# Reading a Nanobody Interface on a Lipocalin-Like Protein, One Substitution at a Time

The surface in question is the face of a small, strand-rich domain. One strand, E29 to F34, runs through the middle of it, alternating greasy residues such as L30 and V31 with polar ones such as E29 and N32. Beside it lie the strand residues M93, E94, I97, S123 and K124. Loops frame the patch: A39 to S42 and G45 to T47 on one side, D96, V125 and D126 on the other. It is a mixed surface, with greasy ground, exposed backbone and several negative charges.

The target is a lipocalin-like domain-containing protein from the Bacteroidota/Chlorobiota group. Lipocalins are typically barrel-shaped proteins, and many carry small greasy molecules.

Target sequence: MRYLISLVGLFILLSCSSSEKNNFSGDWELVNLFRDNEAIPSLEGPTIISSFRSENLVFYYNTLMYYKVQDDSLFFYDEQTNDLSRAFKYEFMEADILSLKFNRKMKLDSVKIINITYESIWSKVD

The binder is a nanobody, a single antibody domain that usually meets its target through three loops, CDR1, CDR2 and CDR3. Residues are numbered sequentially along each chain as shown, not by an antibody scheme.

Starting nanobody: QVQLVETGGGLVQPGGSLRLSCTASGFTFENYSMTWYRQAPGKQRELVAVILSTSNRRNYTDSVRGRFTISRDNTKNMVYLQMNSLKPEDTAVYYCNVGNSGSWGQGTQVTVSS

The predicted pose of the binder on its target:
Amino acid sequence: MRYLISLVGLFILLSCSSSEKNNFSGDWELVNLFRDNEAIPSLEGPTIISSFRSENLVFYYNTLMYYKVQDDSLFFYDEQTNDLSRAFKYEFMEADILSLKFNRKMKLDSVKIINITYESIWSKVD
Amino acid sequence: QVQLVETGGGLVQPGGSLRLSCTASGFTFENYSMTWYRQAPGKQRELVAVILSTSNRRNYTDSVRGRFTISRDNTKNMVYLQMNSLKPEDTAVYYCNVGNSGSWGQGTQVTVSS
């Protein structure tokens, strides 16, 4: 006899809502980019869309990657090499507005390094 | 050159209403999402509402959902924010912004005080 969870136990385990309140799946339109809380321009022209497809694929700035969610972090991996390519802190302001933040260090001169925070705001598209 | 001009701010009692307007020029208005942000003194600018270009879908931060309504008129190059049931916590300078733009207007002050 194989493992056979009772119908009640199986239903409870399978019907337990995911503790993940966040749903990345679908298409997201870029609304704003910020650099140290100042809005910066992006590409002129067409709307920029990122697409989370299936449970582990994302199309981000015309590049297909694997993604993984871990706590408050979102990681993108190169599809061919599986190297880490992007890392974000994410926040859903609600189910259909997503903030992605990352930091970058910039060298001002031979001894001074500053931290620059970037934030992109995305809104769900039907 | 992108230009954004916000109007309609003012002093209002708690529970009151205001309608903000933003006149936009210098870009093809109907192709871009439009947003409202607000900034209270000593606080970071926060998102209030967005209206998408592709579907006119409207999204709101939780603090204003059910009280504020964003809308747009593509024939007049205008975006609006109807603010109802105003609270002292809504006191801020309100800015409109065109998506993917580094351009802001001067903002319009909203003050909710008894």

Both the structures and the verdicts on binding here are computed, not measured; whether any of these designs binds in reality is unknown. For the starting nanobody, the model gives no placement on the target that can be trusted. Each candidate is compared with the current lead, and its substitutions are kept only if it becomes the new lead.

## 1. L52W in CDR2

Is binding better after L52W, which swaps the binder's CDR2 leucine for a much larger aromatic residue, or not?

Prediction: Not. It's worse, and L52 stays. Neither the starting nanobody nor this candidate has a reliable modelled pose, so there are no contacts to compare. Tryptophan's extra bulk may be hard to fit, but that is only an inference from size.

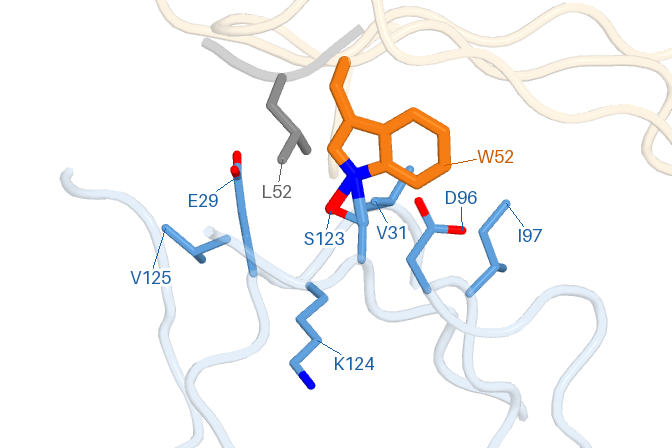
Close-up of L52W near target residues E29, V31, S123 and V125, with the old side chain in gray, the new one in orange and the target's residues in blue. Here and below, any dashes link polar atoms that lie close in one sampled model; only those that persist from model to model count as bonds in the text.

## 2. Y32S in CDR1

If Y32S were the only difference from the current lead, would binding remain the same? The substitution trims a large aromatic side chain in the binder's CDR1 to a small polar one.

Prediction: Yes, it would remain about the same, so Y32 stays. The pose is again unreliable before and after, and the contacts cannot say why. With no settled interface, the model may simply have little for this side chain to gain or lose.

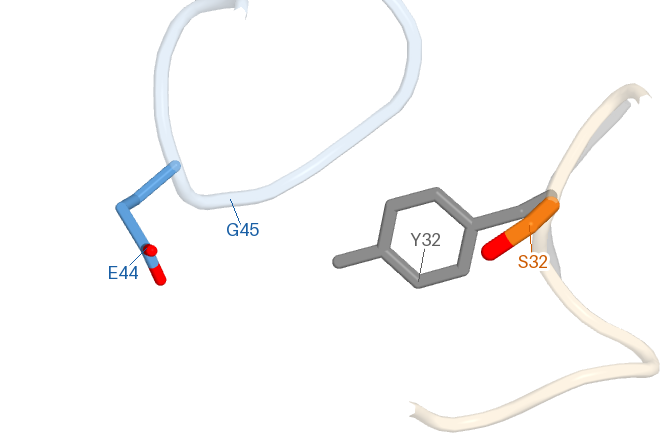
Close-up of Y32S beside target residues E44 and G45.

## 3. G99I in CDR3

Predict the outcome of G99I on complex formation with the target. Here a CDR3 residue with no side chain gains a branched, greasy one.

Prediction: Complex formation is favoured, and the candidate becomes the new lead, carrying I99 forward. The model now settles on a pose. In it, I99 packs against the target's L30, V31, N32 and S42, and its backbone hydrogen-bonds with the backbone of S42. The likely reason is that isoleucine offers greasy surface to L30 and V31, which glycine cannot.

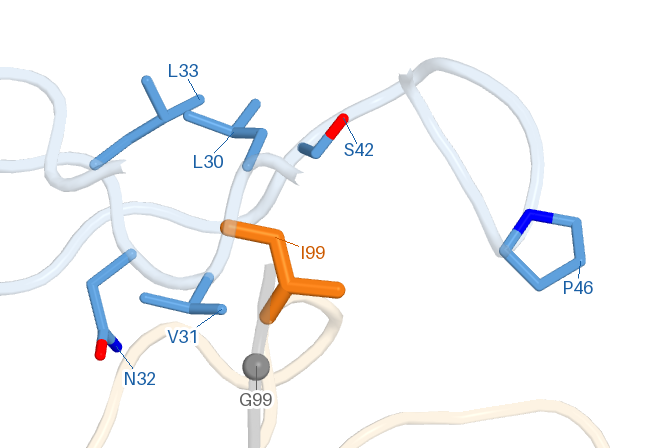
Close-up of G99I against target residues L30, V31, N32 and S42.

## 4. L52Q, N59S and I99L together

Would L52Q, N59S and I99L, two substitutions in CDR2 and one in CDR3, be a step backward for this binder?

Prediction: Yes, binding worsens by a large margin, and none of the three is kept. In the current lead, L52 packs on the target's E29 and V125. N59 packs on D96 and hydrogen-bonds to S123 and to the backbone of K124, while I99 holds the central strand. With all three changed, the confident pose disappears. Glutamine puts a polar group where a greasy one sat, which may contribute, but the trial cannot divide the blame.

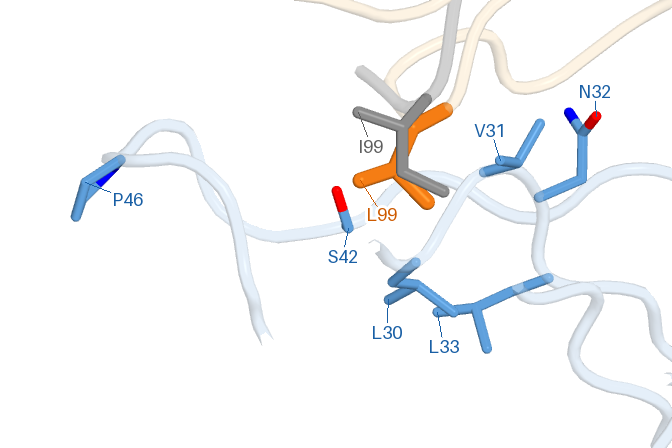
Close-up of I99L near target residues L30, V31, N32 and S42.

## 5. Y32H, T35A and G102D together

Is it true that Y32H, T35A and G102D, two substitutions in CDR1 and one in CDR3, would leave binding to the target unaffected?

Prediction: No, binding would drop, and steeply; the lead is unchanged. Before the substitutions, Y32 packs on the target's P46 and T35 on V31, while G102 only grazes A39, I40 and P41. Afterwards no dependable pose remains. One plausible factor is the negative charge that aspartate brings close to that greasy trio, though the other two substitutions may matter as much.

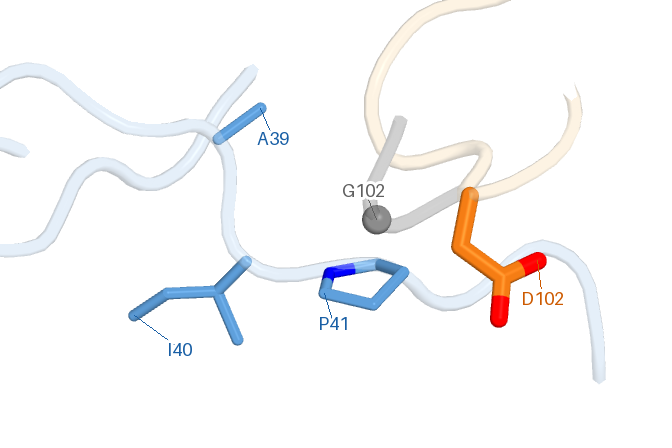
Close-up of G102D facing target residues A39, I40 and P41.

## 6. S101R in CDR3

Is binding better after S101R, which replaces a small polar CDR3 residue with a long, positively charged one, or not?

Prediction: Not better; essentially unchanged, so S101 stays. S101 has only slight contact with the target's I40 and P41, and R101 has no more. Elsewhere, the binder's R57 trades a hydrogen bond to the backbone of D126 for a salt bridge with D126. The new charge probably counts for little because it finds no charged partner of its own.

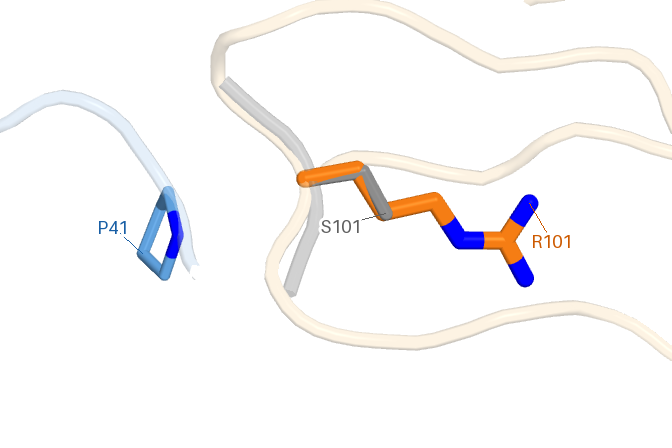
Close-up of S101R beside target residue P41.

## 7. N100M in CDR3

If N100M were the only difference from the current lead, would binding remain the same? The substitution exchanges a polar CDR3 side chain for a longer, greasy one.

Prediction: Yes, it would remain about the same, and N100 is retained. The contact with the target's P41 is marginal with either residue. The binder's N31 loses its packing on P46, yet the overall verdict hardly moves. Position 100 seems to sit at the edge of the interface, where a change in polarity has little to act on.

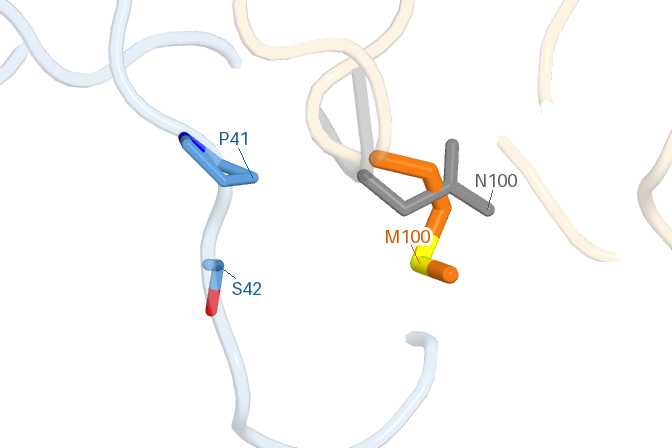
Close-up of N100M near target residues P41 and S42.

## 8. S33K, N59T and S101L together

Predict the outcome of S33K, N59T and S101L, one substitution in each of the three CDRs, on complex formation with the target.

Prediction: Complex formation is strongly disfavoured, and all three substitutions are dropped. In the current lead, S33 hydrogen-bonds to the target's E29, N59 makes its contacts with D96, S123 and K124, and S101 lies lightly against I40 and P41. The candidate has no confident pose. Lysine's positive charge could in principle suit E29, so charge alone does not explain the fall. Threonine at 59 lacks asparagine's amide group, a possible cost that this trial cannot isolate.

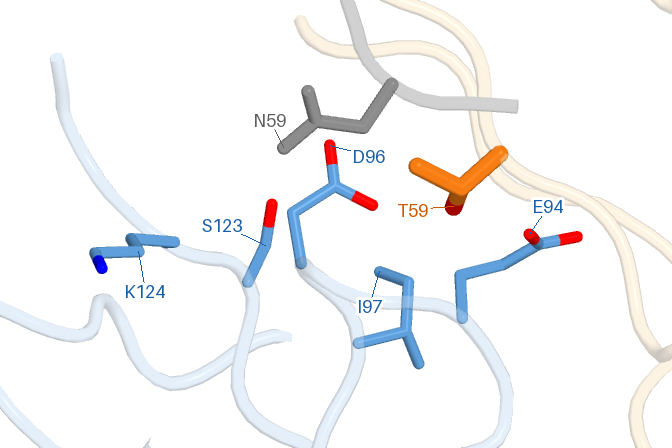
Close-up of N59T among target residues E94, D96, S123 and K124.

## 9. I99E in CDR3

Would I99E, which puts a negatively charged side chain in place of the greasy one in CDR3, be a step backward for this binder?

Prediction: Yes, binding worsens by a large margin, so I99 stays. I99 packs on the target's L30, V31, N32 and S42; with glutamate there, the model no longer finds a pose it can stand behind. This is a single substitution, so the loss belongs to position 99. The probable cause is a charge placed against greasy L30 and V31.

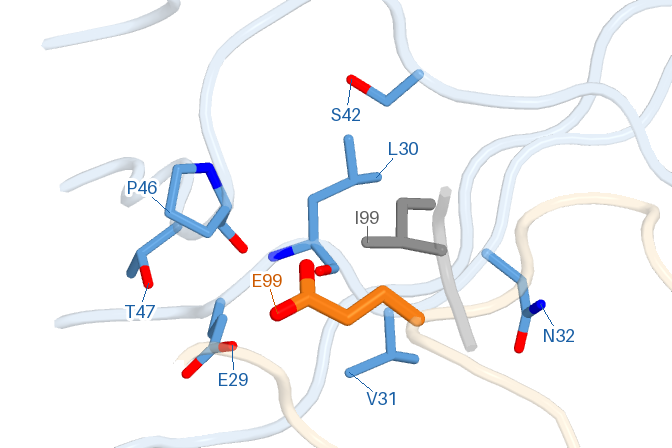
Close-up of I99E laid onto the earlier design's pose, near target residues L30, V31, N32 and S42.

## 10. L52M in CDR2

Is it true that L52M, a swap of one greasy CDR2 side chain for another, would leave binding to the target unaffected?

Prediction: No, binding would drop, and L52 is kept. M52 still packs on the target's E29 but exchanges V125 for S123. Further losses appear elsewhere: N31's packing on P46, R57's hydrogen bond to the backbone of D126, and the hydrogen bond from D62's backbone to E94. The binder's R45 gains one to the backbone of N37. Both side chains are greasy, so polarity does not explain the result; the wider shift in contacts may.

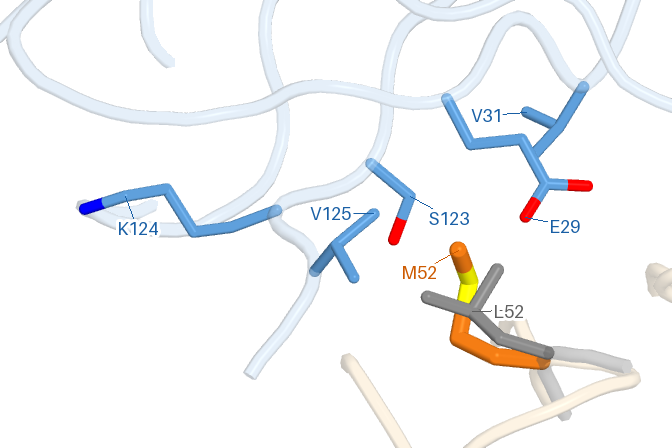
Close-up of L52M near target residues E29, S123 and V125.

## 11. V50I, L52M and N59Y together

Is binding better after V50I, L52M and N59Y, all three in CDR2, or not?

Prediction: Not. It's far worse, and the lead stands. V50 only skims the target's V31 and S123, L52 packs on E29 and V125, and N59 contacts D96, S123 and K124. The candidate's pose is not confident, so none of this can be traced afterwards. L52M alone is also predicted to hurt, though less. Tyrosine is much larger than asparagine and may not fit at 59, but V50I could share the blame.

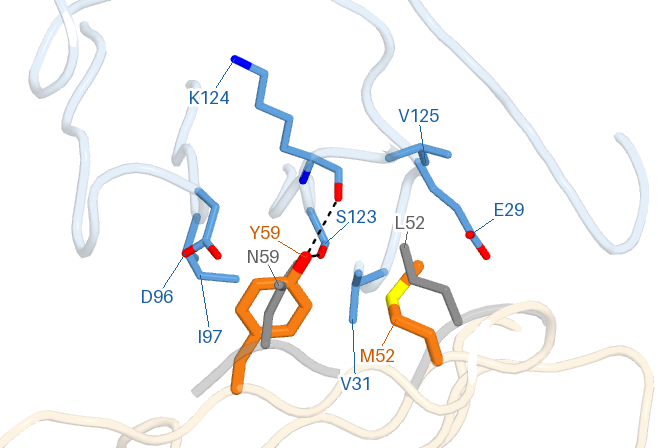
Close-up of N59Y and L52M around target residues E29, D96, S123, K124 and V125.

## 12. S55G, I99N and G102S together

If S55G, I99N and G102S, one in CDR2 and two in CDR3, were the only differences from the current lead, would binding remain the same?

Prediction: No, it would decrease, and none is carried forward. The pose survives, so the changes can be followed. S55's hydrogen bond to the backbone of the target's V125 is gone. N99 keeps V31 and the backbone bond with S42 but loses its packing on L30, N32 and S42. S102 touches A39, I40 and P41 as lightly as G102 did. R57 loses its bond to the backbone of D126, while V50 now packs on V31. A polar side chain at 99 probably suits the greasy strand less well, though S55G may also contribute.

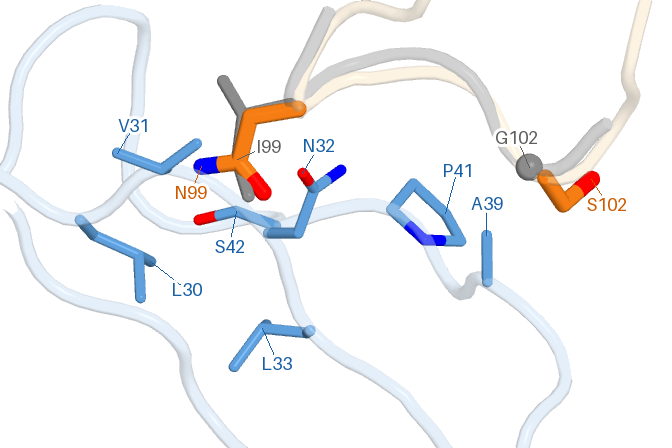
Close-up of I99N and G102S near target residues L30, V31, N32, A39, P41 and S42.

## 13. T35S, S101Y and G102V together

Predict the outcome of T35S, S101Y and G102V, one substitution in CDR1 and two neighbours in CDR3, on complex formation with the target.

Prediction: Complex formation is strongly disfavoured, and the lead is unchanged. In that lead, T35 packs on the target's V31, while S101 and G102 make only faint contact around A39, I40 and P41. The candidate has no reliable pose. Two larger side chains side by side may crowd this stretch of CDR3, but the trial does not separate them from T35S.

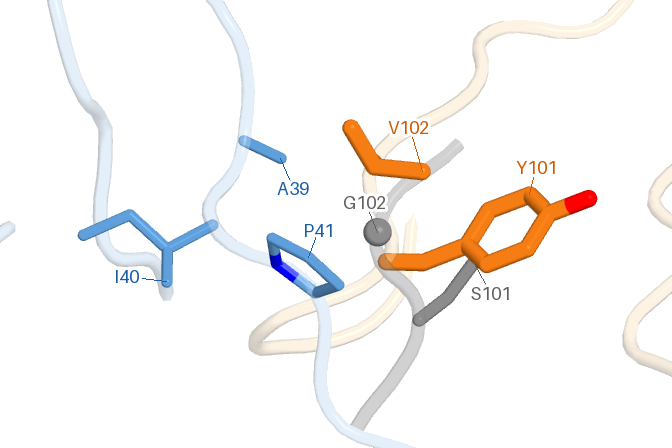
Close-up of G102V and S101Y beside target residues A39, I40 and P41.

## 14. Y32N in CDR1

Would Y32N, which replaces an aromatic CDR1 residue with a smaller polar one, be a step backward for this binder?

Prediction: Yes, binding worsens, and Y32 stays. Y32 packs on the target's P46; N32 makes no lasting contact, and neighbouring N31 loses its own packing on P46 as well. An aromatic ring can lie well against proline, and a small polar side chain offers less surface, which probably explains the loss. Y32S made no difference on the starting nanobody, but there was no confident pose then.

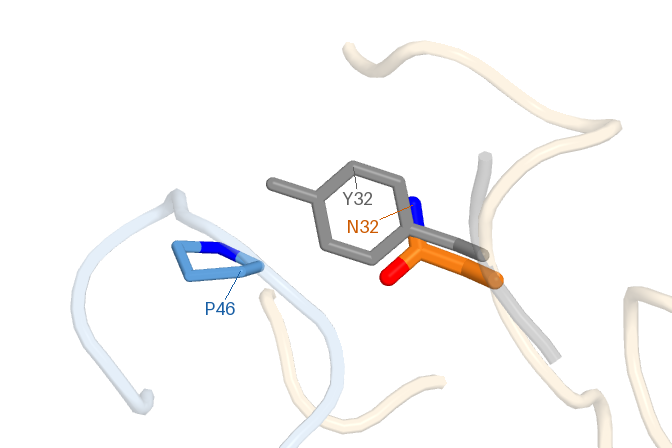
Close-up of Y32N beside target residue P46.

## 15. L52I in CDR2

Is it true that L52I, a swap between two greasy side chains of equal size, would leave binding to the target unaffected?

Prediction: Yes, essentially unaffected, so L52 remains by default. I52 still packs on the target's E29 but gives up V125. Similar size and greasiness probably explain why the verdict holds, even with one contact fewer.

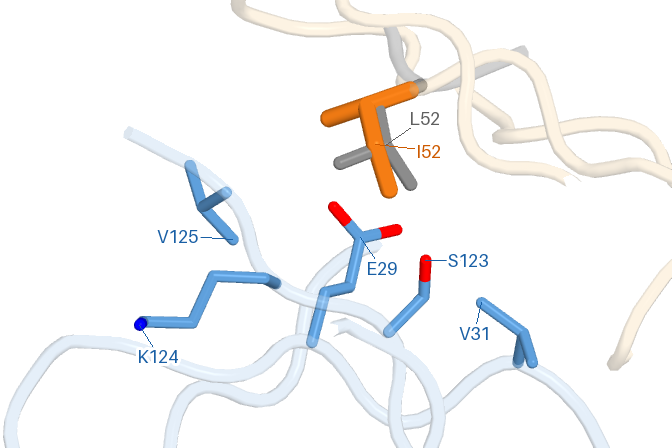
Close-up of L52I near target residues E29, S123 and V125.

## 16. N31V, V50Y and S55G together

Is binding better after N31V, V50Y and S55G, one in CDR1 and two in CDR2, or not?

Prediction: Not. It's far worse, and all three are left behind. In the current lead, N31 packs on the target's P46, V50 brushes V31 and S123, and S55 hydrogen-bonds to the backbone of V125. The confident pose is lost with the candidate. Glycine has no side chain with which to replace S55's bond, and tyrosine is far bulkier than valine at 50. Either could matter, and nothing here tells them apart.

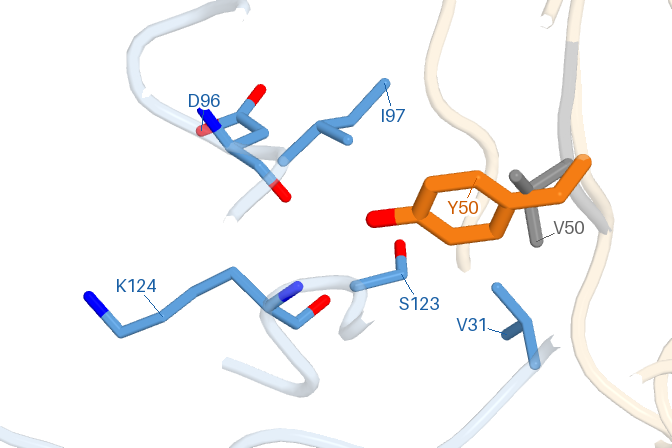
Close-up of V50Y laid onto the earlier design's pose, near target residues V31, D96, S123 and K124.

## 17. N31L, T54S and N100A together

If N31L, T54S and N100A, one substitution in each CDR, were the only differences from the current lead, would binding remain the same?

Prediction: No, it would increase, and L31, S54 and A100 all go forward in the new lead. L31 still packs on the target's P46, now with a greasy side chain. S54 hydrogen-bonds to E29, where T54 only grazed E29 and T47. A100 touches P41 as faintly as N100 did, and L52 adds packing on S123. The new bond to E29 is a plausible source of the gain, but the three substitutions came together and cannot be ranked.

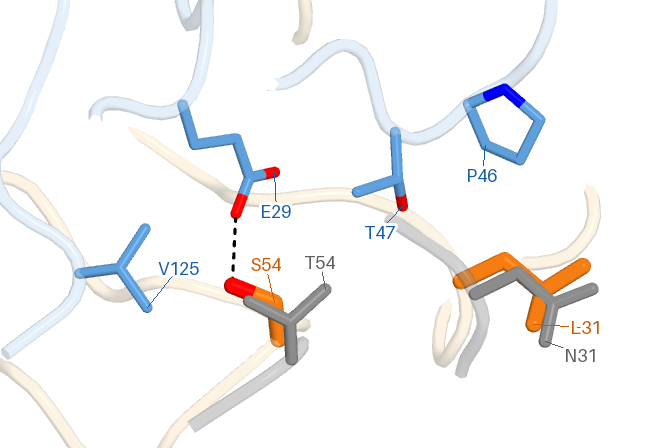
Close-up of T54S and N31L near target residues E29, P46 and T47.

## 18. L31Y, N56G and S101G together

Predict the outcome of L31Y, N56G and S101G, again one substitution in each CDR, on complex formation with the target.

Prediction: Complex formation is favoured, and Y31, G56 and G101 join the new lead. Y31 keeps the packing on the target's P46, now with an aromatic ring. Position 56 has no lasting contact before or after, and G101 still lies lightly on I40 and P41 but leaves A39. The binder's R57 gains packing on D126. The ring against proline may help, yet the benefit cannot be assigned to L31Y alone.

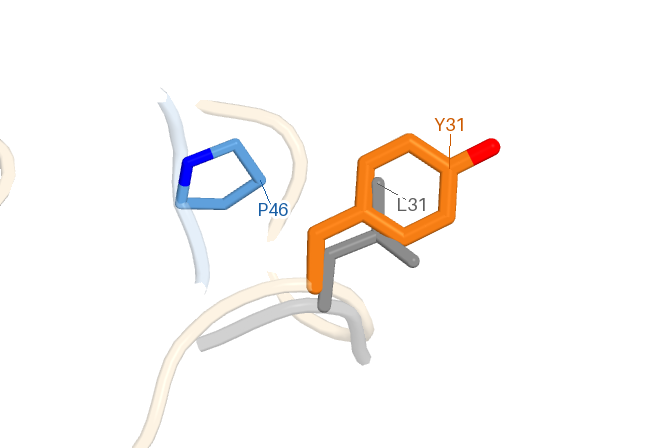
Close-up of L31Y beside target residue P46.

## 19. S33T in CDR1

Would S33T, which adds one methyl group to a small CDR1 side chain, be a step backward for this binder?

Prediction: Yes, binding worsens, and S33 stays. T33 keeps the hydrogen bond to the target's E29, so that bond is not the issue. Instead, T35 loses its packing on V31 and L52 its packing on S123. The slightly larger side chain may disturb its neighbours, though that remains an inference.

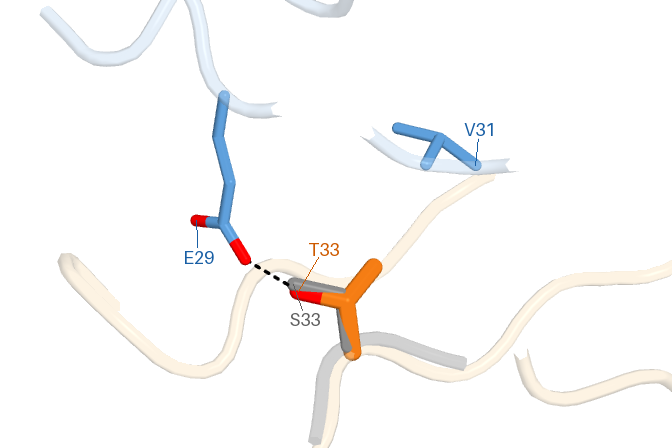
Close-up of S33T near target residues E29 and V31.

## The overall best design

The best design is the lead that emerged from the eighteenth trial. It differs from the starting nanobody by N31Y, T54S, N56G, G99I, N100A and S101G, and is predicted to bind far better. Confidence in its modelled interface is moderate.

Final nanobody: QVQLVETGGGLVQPGGSLRLSCTASGFTFEYYSMTWYRQAPGKQRELVAVILSSSGRRNYTDSVRGRFTISRDNTKNMVYLQMNSLKPEDTAVYYCNVIAGGSWGQGTQVTVSS

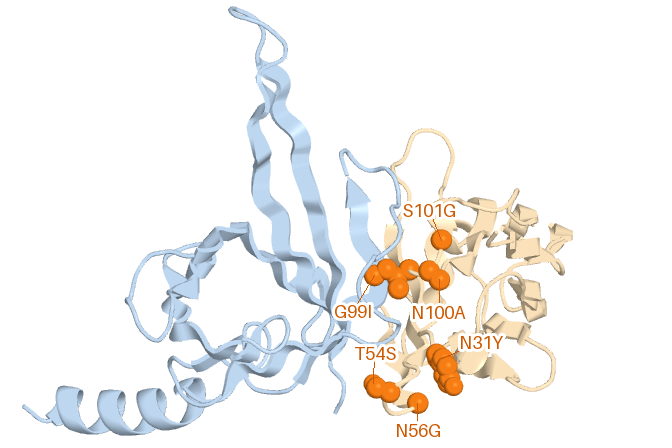
The whole final complex, with the target in pale blue, the binder in pale orange and the side chains that differ from the start shown as orange spheres.

## What this target wants from a binder

The predictions favor a greasy anchor at binder position 99, against the target's L30 and V31. Isoleucine beats glycine there, and glutamate is strongly disfavoured. Asparagine and leucine appear only in losing combinations, so their own effects are less certain. At 52, leucine and isoleucine are predicted to serve equally well, while methionine and tryptophan do worse; tryptophan was tried before there was a confident pose.

CDR1 calls for aromatic surface near P46. Y32 is worth keeping once the pose is settled, and Y31 belongs to the best design, though its own share is unproven. Small S33 is preferred over threonine beside E29. T35, which packs on V31, was changed only in losing combinations, so keeping it is the cautious choice.

Polar side chains matter along CDR2. S53 and S54 hydrogen-bond to E29, S55 to the backbone of V125, and N59 to S123 and the backbone of K124. Every combination that altered S55 or N59 lost ground, which argues for caution but does not prove either essential. The negative charges also suit positive partners: R57 and R65 both form modelled salt bridges with D96, although neither was tested by substitution.

The rim near A39, I40 and P41 is touched only lightly. Position 100 tolerates methionine, and 101 tolerates arginine; alanine and glycine, respectively, sit there in the best design. G102 is better left alone, since its replacements appear only in losing combinations. Above all, the predictions advise against placing a negative charge on the greasy central strand, or changing several contacting residues at once.